# Refining a nanobody against an anti-sigma factor antagonist

The target is an anti-sigma factor antagonist from Planctomycetia: MQVNVEQFGDVAVARVEADYLDASNEEDLRRELAPTLASFRKIVLDLGRIQFMDSRGCGVILSCLKQLAGAGGDLKLCRPTPPVRSVFTMIRLHKICEILDTAEEAVRAFQTGT

The starting nanobody is: QVQLVESGGGLVQSGDSLRLSCTASGRISDFNGVGWYRQAPGKRRELVADIQPGLPPRYADSVKGRFTISRDNTKDTVYLQMNSLKPEDTAVYYCNAYNLRLDKDYWGKGTQVTVSS

Co-folded model of the target and the binder:
């Protein structure tokens, strides 16, 4: 699994280059995100290619949010597909993590609402 | 702390069946995923089958139609019925339970399944 990271000021946008996120690849995602989590306090996770996500995929997202919150930062998500958005609603992720339609909106939310 | 104990592994011939059992020391209904993984020599541990709330049972493509996962919440036990076994099914089979809130996996010690040709 590949993660493409772009930097916009002090915000990192990490795009997950996979069609699904589940038990088969969630450890790979944890490994690929570790450098970005160590270097940035403001991270946008772009999920636009993910068509399926299970509880282990949600676990990676919650772990990232917990780590960033502990460091005084935050995680925002963008471009969830309809099935992924349904999972986020079921676990009520939207109550603790901002979910936006585009990466640009998410970066802007950090720049204006920080 | 939750402990998982597997049983039912063994040496069988190609075409045979085995039923694996995994008993949890806690309630398996409290987990966000329960299932079976396997690891063959020199390979990564891979998902075989699992059960997650809100999803149908999931199977690896290599075992679909041959393996069936089920659970008995009253006995806190997960089963894997393995039919039409092949030599490529040879592996150590691990029971797994996942807690989403803690982001924590619980693993059994594994049970060996060996399928001879």
């Amino acid at each position: 699994m590949q993660v493409n990271v772009e930097q916009f000021g002090d915000v990192a946008v990490a795009r997950v280059e996979a069609d699904y996120l589940d038990a088969s690849n969630e450890e790979d995602l944890r490994r690929e995100l570790a450098p970005t989590l160590a270097s940035f306090r403001k991270i946008v996770l772009d999920l636009g290619r993910i068509q399926f996500m299970d509880s282990r995929g949600c676990g990676v997202i919650l772990s990232c949010l917990k780590q960033l919150a502990g460091a005084g930062g935050d995680l925002k998500l963008c471009r969830p597909t309809p099935p992924v958005r349904s999972v986020f609603t079921m676990i009520r992720l939207h109550k603790i993590c901002e979910i936006l339609d585009t990466a640009e909106e998410a970066v802007r939310a950090f720049q204006t609402g920080t | 702390q939750v402990q998982l104990v597997e049983s039912g592994g063994g040496l069988v011939q190609s075409g045979d069946s085995l039923r694996l059992s995994c008993t949890a020391s806690g309630r398996i209904s409290d987990f966000n995923g329960v299932g079976w993984y396997r690891q063959a020599p020199g390979k990564r541990r891979e998902l075989v089958a699992d059960i997650q709330p809100g999803l149908p049972p999931r199977y690896a493509d290599s075992v679909k139609g041959r393996f069936t996962i089920s659970r008995d919440n009253t006995k806190d036990t997960v089963y894997l019925q393995m039919n039409s076994l092949k030599p490529e099914d040879t592996a150590v089979y691990y029971c797994n339970a996942y807690n989403l809130r803690l982001d924590k996996d619980y693993w059994g010690k594994g049970t060996q399944v060996t399928v001879s040709s």

The site spans target loops around Asp22 and Phe52 and the neighbouring helices, with target Asp54, Ser55 and Arg56 at its centre. In the nanobody's CDR2, Gln52 hydrogen-bonds to target Asp54 and Ser55, while Arg58 forms salt bridges with target Asp22 and Asp54. In CDR3, Asn96, Tyr98 and Asp105 surround target Arg56, Leu100 rests on target Cys58 and Leu62, and Asp103 pairs with target Arg30.

Numbering is sequential along each chain, and residues belong to the nanobody unless marked as the target's. All structures and substitution effects come from computational prediction, not measurement. Each step is compared with the baseline, the best design so far.

## Step 1. Q52N, Y98V, L100M and D105E

Together, Q52N, Y98V, L100M and D105E rank far worse than the starting design. No reliable pose emerges, so any explanation is an inference. The shorter Asn52 may fall short of target Asp54 and Ser55, and valine lacks the broad ring that Tyr98 lays against target Arg56.

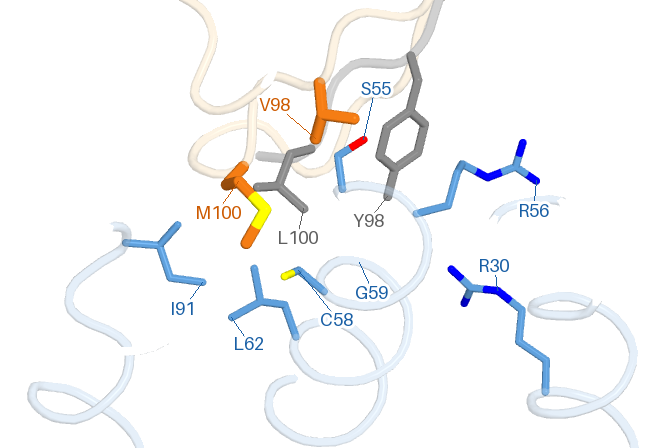
L100M and Y98V near target Ser55, Arg56, Cys58 and Leu62, with old side chains gray, new ones orange and target residues blue. Here and below, any dashes link polar atoms that lie close in one sampled model; the discussion ignores those that don't recur across predictions.

## Step 2. Q52Y, R58K, Y98W and D103H

Predicted binding is much weaker with Q52Y, R58K, Y98W and D103H. The variant cannot be placed with confidence. Larger rings may crowd target Ser55, and histidine gives up the negative charge that pairs Asp103 with target Arg30.

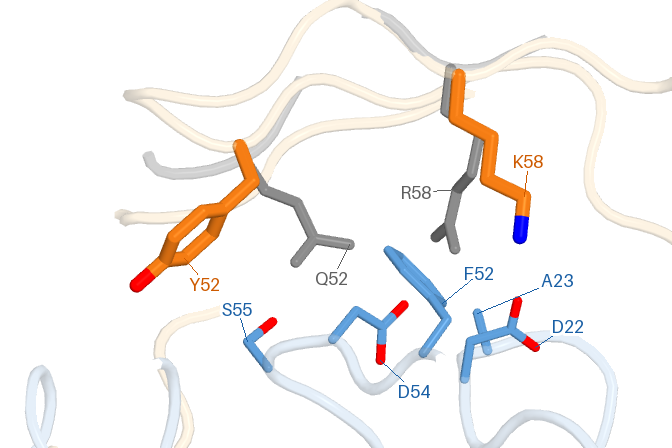
Q52Y and R58K, laid onto the baseline pose, near target Asp22, Asp54 and Ser55.

## Step 3. N96D and D103T

The pair N96D and D103T is predicted to be strongly deleterious. Aspartate might seem a good replacement for Asn96, which hydrogen-bonds to target Arg56, but threonine cannot keep the salt bridge to target Arg30. The pose is uncertain, and either substitution could be responsible.

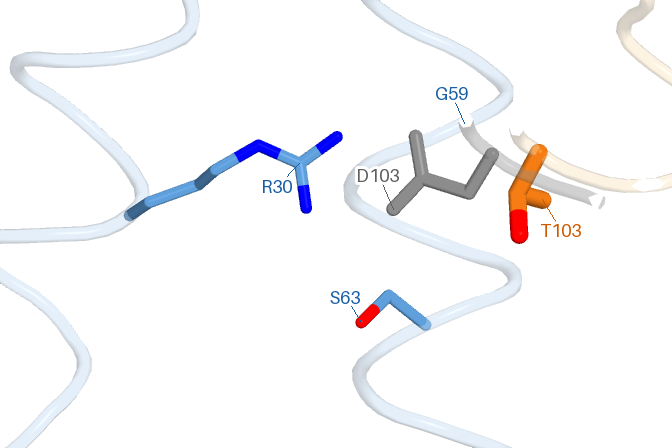
D103T, laid onto the baseline pose, near target Arg30, Gly59 and Ser63.

## Step 4. N32L, R58S, L100R and D105A

With N32L, R58S, L100R and D105A, the design ranks far worse. It has no dependable pose, plausibly because the salt bridges of Arg58 and Asp105 are removed while a charge replaces the leucine beside target Cys58 and Leu62.

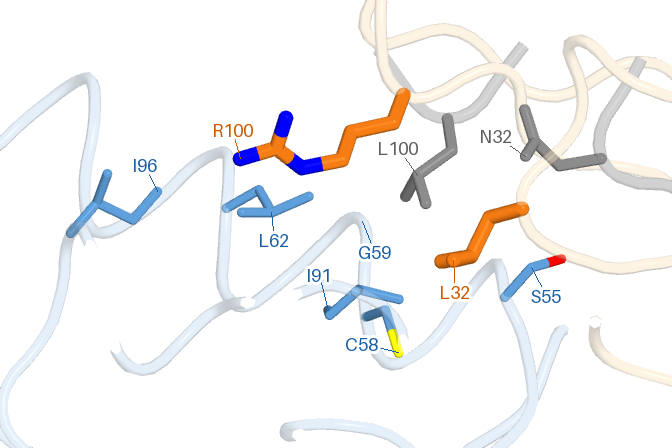
L100R and N32L near target Ser55, Cys58 and Leu62.

## Step 5. Q52D and K104E

Combining Q52D with K104E ranks better, and both enter the baseline. Asp52 keeps the hydrogen bonds to target Ser55 and now packs against it, but trades a hydrogen bond with target Asp54 for a close approach of like charges. Arg58 also loses its salt bridge to that aspartate, and a backbone hydrogen bond to target Ser55 shifts from Asn32 to Gly33.

Position 104 makes no stable contact before or after. A closer fit around target Ser55 may help, but the contacts do not clearly explain the gain.

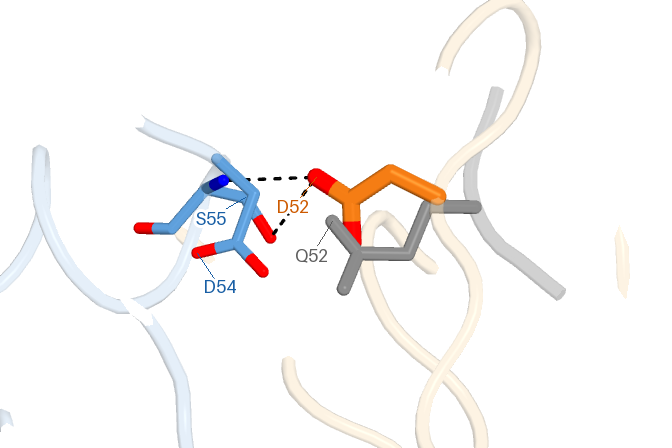
Q52D beside target Asp54 and Ser55.

## Step 6. G33A, G54L, R101L and D105S

The set G33A, G54L, R101L and D105S is predicted to be beneficial and is carried forward. Where Gly54 had no lasting contact, Leu54 lies against target Ser55, Val87, Met90 and Ile91. Framework residues Tyr37 and Trp107 also settle against target Ala23 as Leu47 leaves it.

Position 33 loses its backbone hydrogen bond, position 105 loses its salt bridge to target Arg56, and position 101 remains unengaged. Burying the target's hydrophobic patch plausibly outweighs the losses, although this step cannot apportion credit.

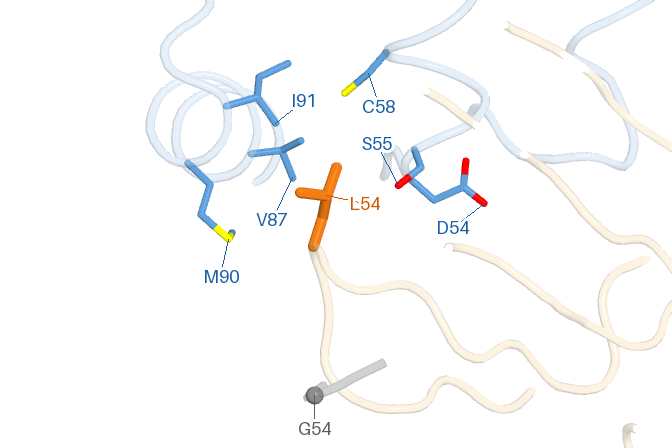
G54L, with the old binder laid onto the new pose, near target Val87, Met90 and Ile91.

## Step 7. L54N, R58F, N96L and Y98E

Introducing L54N, R58F, N96L and Y98E makes predicted binding far weaker. No trustworthy pose results. The chemistry suggests a mismatch: Leu54 and Tyr98 give way to more polar side chains, while the polar partners of target Asp22 and Arg56 become hydrophobic.

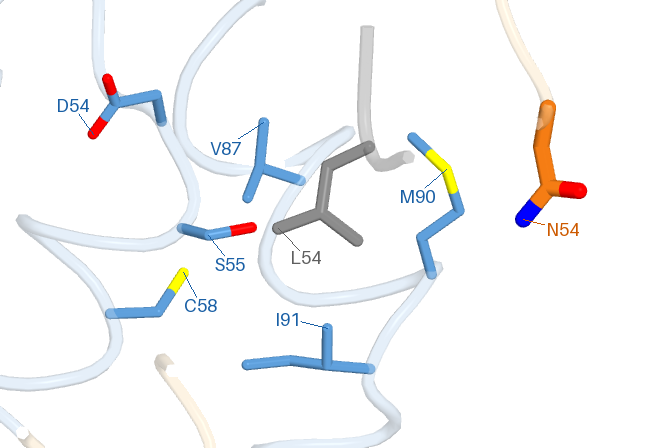
L54N, laid onto the baseline pose, near target Val87, Met90 and Ile91.

## Step 8. N99L

On its own, N99L ranks worse. Neither side chain holds a contact with the target, yet Tyr37 leaves target Ala23 and Ser24, and Leu54 leaves target Ile91. Arg45 gains a salt bridge to target Glu27, while Arg44 approaches the like charge of target Arg31. The effect appears indirect, perhaps through the shape of CDR3.

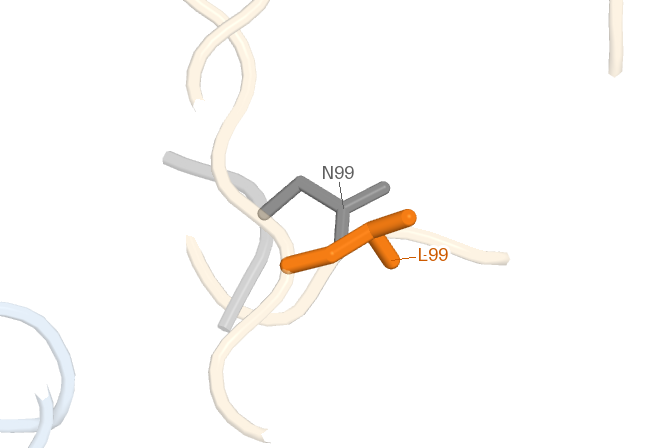
N99L, with no target residue near enough to draw.

## Step 9. V34E, L54F, N96I and S105G

The substitutions V34E, L54F, N96I and S105G are predicted to be highly deleterious. The binding geometry is unresolved. Isoleucine cannot reproduce the side-chain hydrogen bond from Asn96 to target Arg56, and a charge at position 34 may disturb the fold, so Phe54 cannot be judged separately.

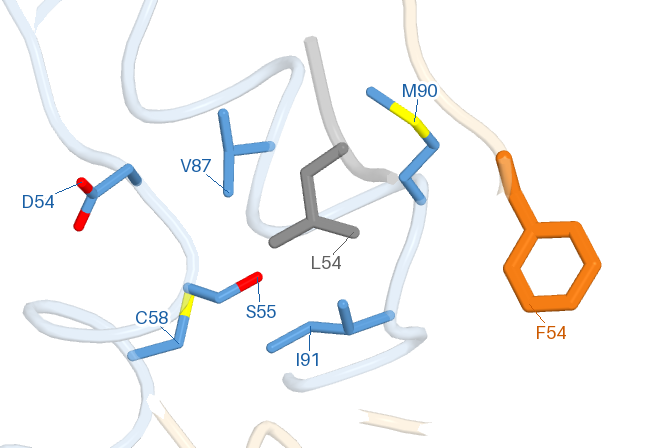
L54F, laid onto the baseline pose, near target Val87, Met90 and Ile91.

## Step 10. D52Q, P53I, L54G and L55F

Making the reversions D52Q and L54G alongside P53I and L55F ranks far worse. Gln52 regains its hydrogen bond to target Asp54, but Ile53 and Gly54 only graze target Met90. Whereas Leu55 covered target Phe52 and Asp54, Phe55 sits on target Val87 and Met90. This apparently cannot offset losing both the Leu54 packing and the baseline's salt bridge from Asp50 to target Arg56.

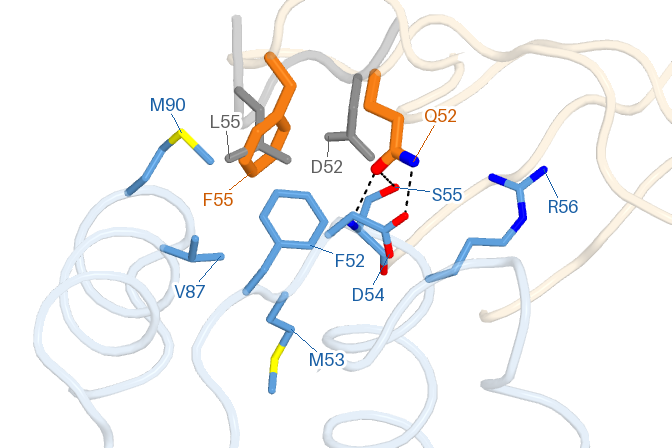
D52Q and L55F near target Phe52, Asp54, Val87 and Met90.

## Step 11. A33G and G35Q

Predicted binding is weaker after A33G and G35Q. Position 33 loses a marginal contact with target Arg56, while Gln35 hydrogen-bonds to that arginine and packs against target Ala23. However, Asp50 loses its salt bridge, and Tyr37 its packing against target Ala23 and Ser24. The glutamine seems to compete for partners that are already well served.

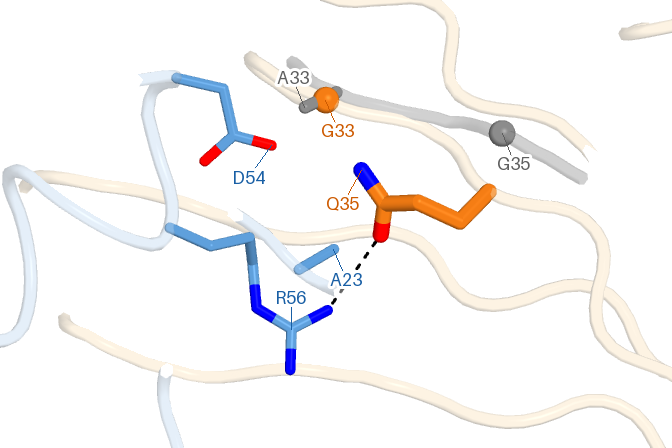
G35Q and A33G near target Ala23, Asp54 and Arg56.

## Step 12. L54M and L100V

The variant carrying L54M and L100V ranks far worse. Met54 keeps target Ser55 and Val87 but exchanges target Met90 and Ile91 for target Asp54 and Cys58. Val100 still touches target Cys58 and adds target Ser55. Ser105 gains a hydrogen bond to target Arg56, but the Tyr37 packing and Asp50 salt bridge disappear. Both substitutions preserve hydrophobicity, which suggests that shape matters too.

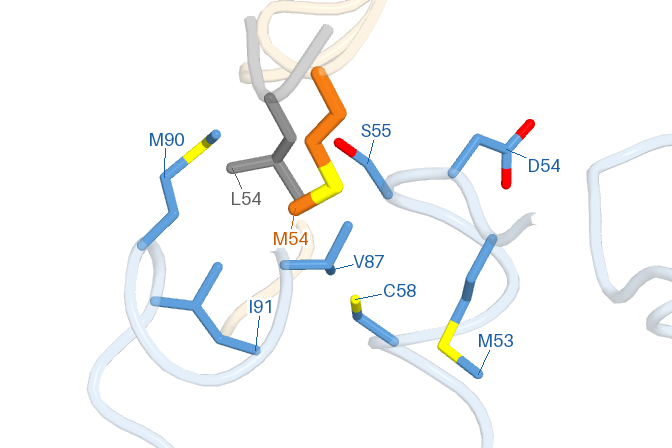
L54M near target Asp54, Cys58, Val87, Met90 and Ile91.

## Step 13. L55F, Y98R, L100N and S105G

A strongly deleterious effect is predicted for L55F, Y98R, L100N and S105G. The new contacts cannot be assigned reliably. Arg98 would bring positive charge toward target Arg56, and Asn100 would put a polar group where leucine covers target Cys58.

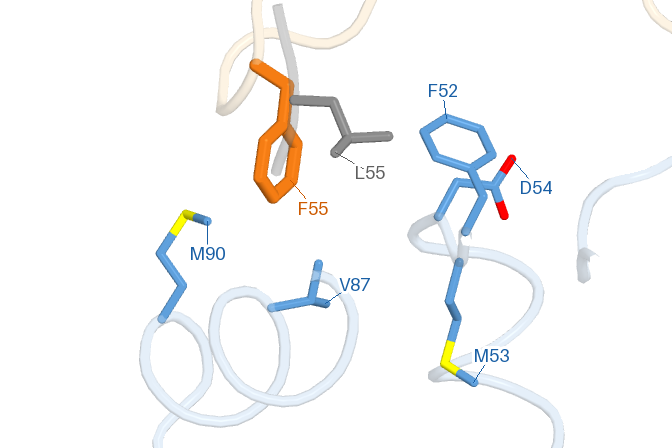
L55F, laid onto the baseline pose, near target Phe52, Asp54 and Met90.

## Step 14. A33S, D52Y, N96S and Y98N

With A33S, D52Y, N96S and Y98N, predicted binding is much weaker. No convincing pose is found. Tyrosine may be too bulky for the place of Asp52 beside target Ser55, while the smaller residues at 96 and 98 probably leave target Arg56 less well enclosed.

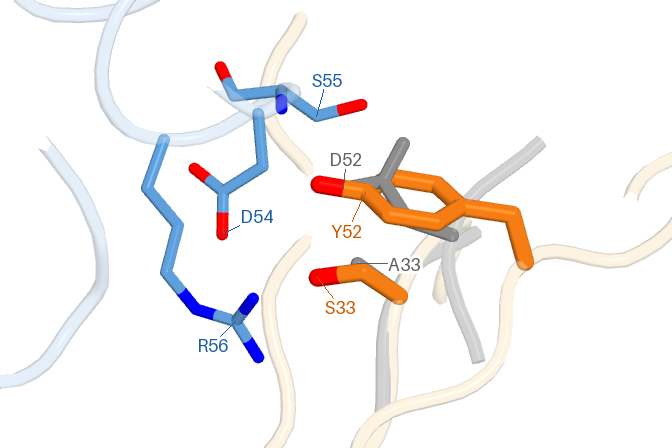
D52Y and A33S, laid onto the baseline pose, near target Asp54, Ser55 and Arg56.

## Step 15. D52G, L55F, R58W and Y98W

The combination of D52G, L55F, R58W and Y98W ranks far worse. Its placement is uncertain, but it removes the side chains that bond to target Ser55 and Asp22, and its larger rings may not fit.

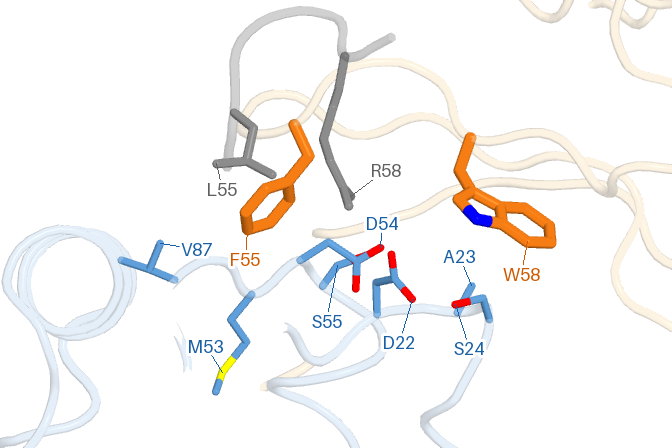
L55F and R58W near target Asp22, Asp54 and Val87.

## Step 16. P53V

The single substitution P53V is predicted to be beneficial and joins the baseline. Pro53 only brushes target Ser55, and Val53 has no persistent contact, so the contacts do not explain the result. Replacing proline may let CDR2 position its neighbouring residues more comfortably.

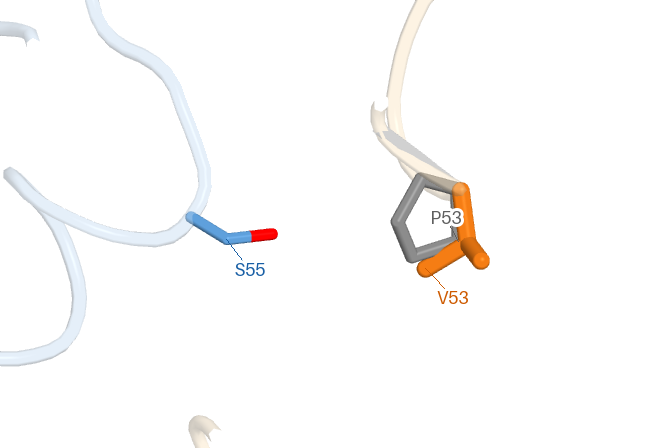
P53V near target Ser55.

## Step 17. L54E

L54E alone makes predicted binding far weaker. Leu54 packs against target Ser55, Met90 and Ile91 in the baseline, whereas Glu54 retains only the methionine. Tyr37 and Asn96 also lose their packing against target Ala23. This step isolates position 54, and the likely cause is the cost of placing a carboxylate against a hydrophobic surface.

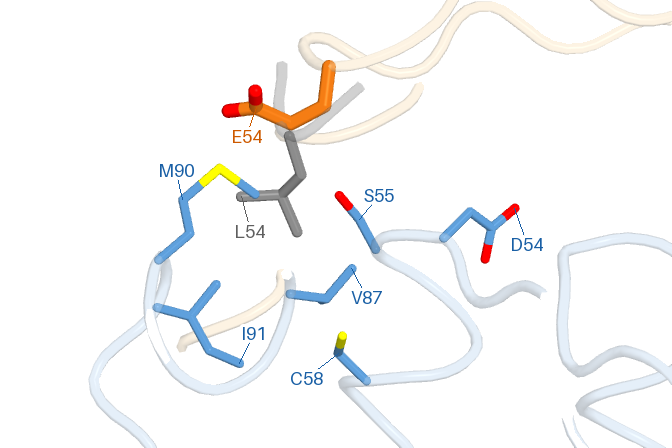
L54E near target Ser55, Met90 and Ile91.

## The resulting design

The best design comes from step 16 and ranks far better than the start, with a confidently predicted interface. It carries G33A, Q52D, P53V, G54L, R101L, K104E and D105S.

Its sequence is: QVQLVESGGGLVQSGDSLRLSCTASGRISDFNAVGWYRQAPGKRRELVADIDVLLPPRYADSVKGRFTISRDNTKDTVYLQMNSLKPEDTAVYYCNAYNLLLDESYWGKGTQVTVSS

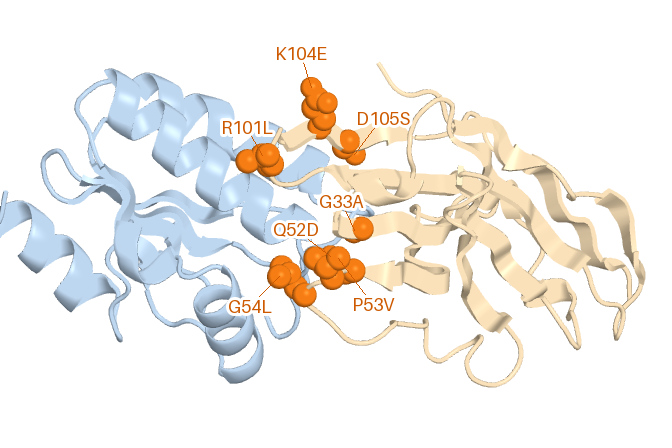
The final complex, with the target pale blue, the binder pale orange and side chains that differ from the start as orange spheres.

## What this target wants from a binder

The predictions favor a polar centre flanked by well-fitted hydrophobic contacts. At the centre, a short hydrogen-bonding side chain, Asp52, meets target Ser55. Target Arg56 receives a negative charge from Asp50, hydrogen bonds from Tyr37 and Asn96, and aromatic packing from Tyr98. Farther out, Arg58 and Asp103 complement the charges of target Asp22 and Arg30.

On the flanks, leucine is favored at position 54, against target Met90 and Ile91. Leu55 covers target Phe52, Leu100 meets target Cys58, and the rings of Tyr37 and Trp107 rest on target Ala23. Most of these positions change only in groups or not at all, so their individual importance is inferred.

The predictions disfavor a negative charge at position 54, combined changes that strip the partners of target Ser55 and Arg56, and added bulk that displaces existing contacts. Residues without stable contacts also count: valine is favored over proline at 53, and asparagine over leucine at 99.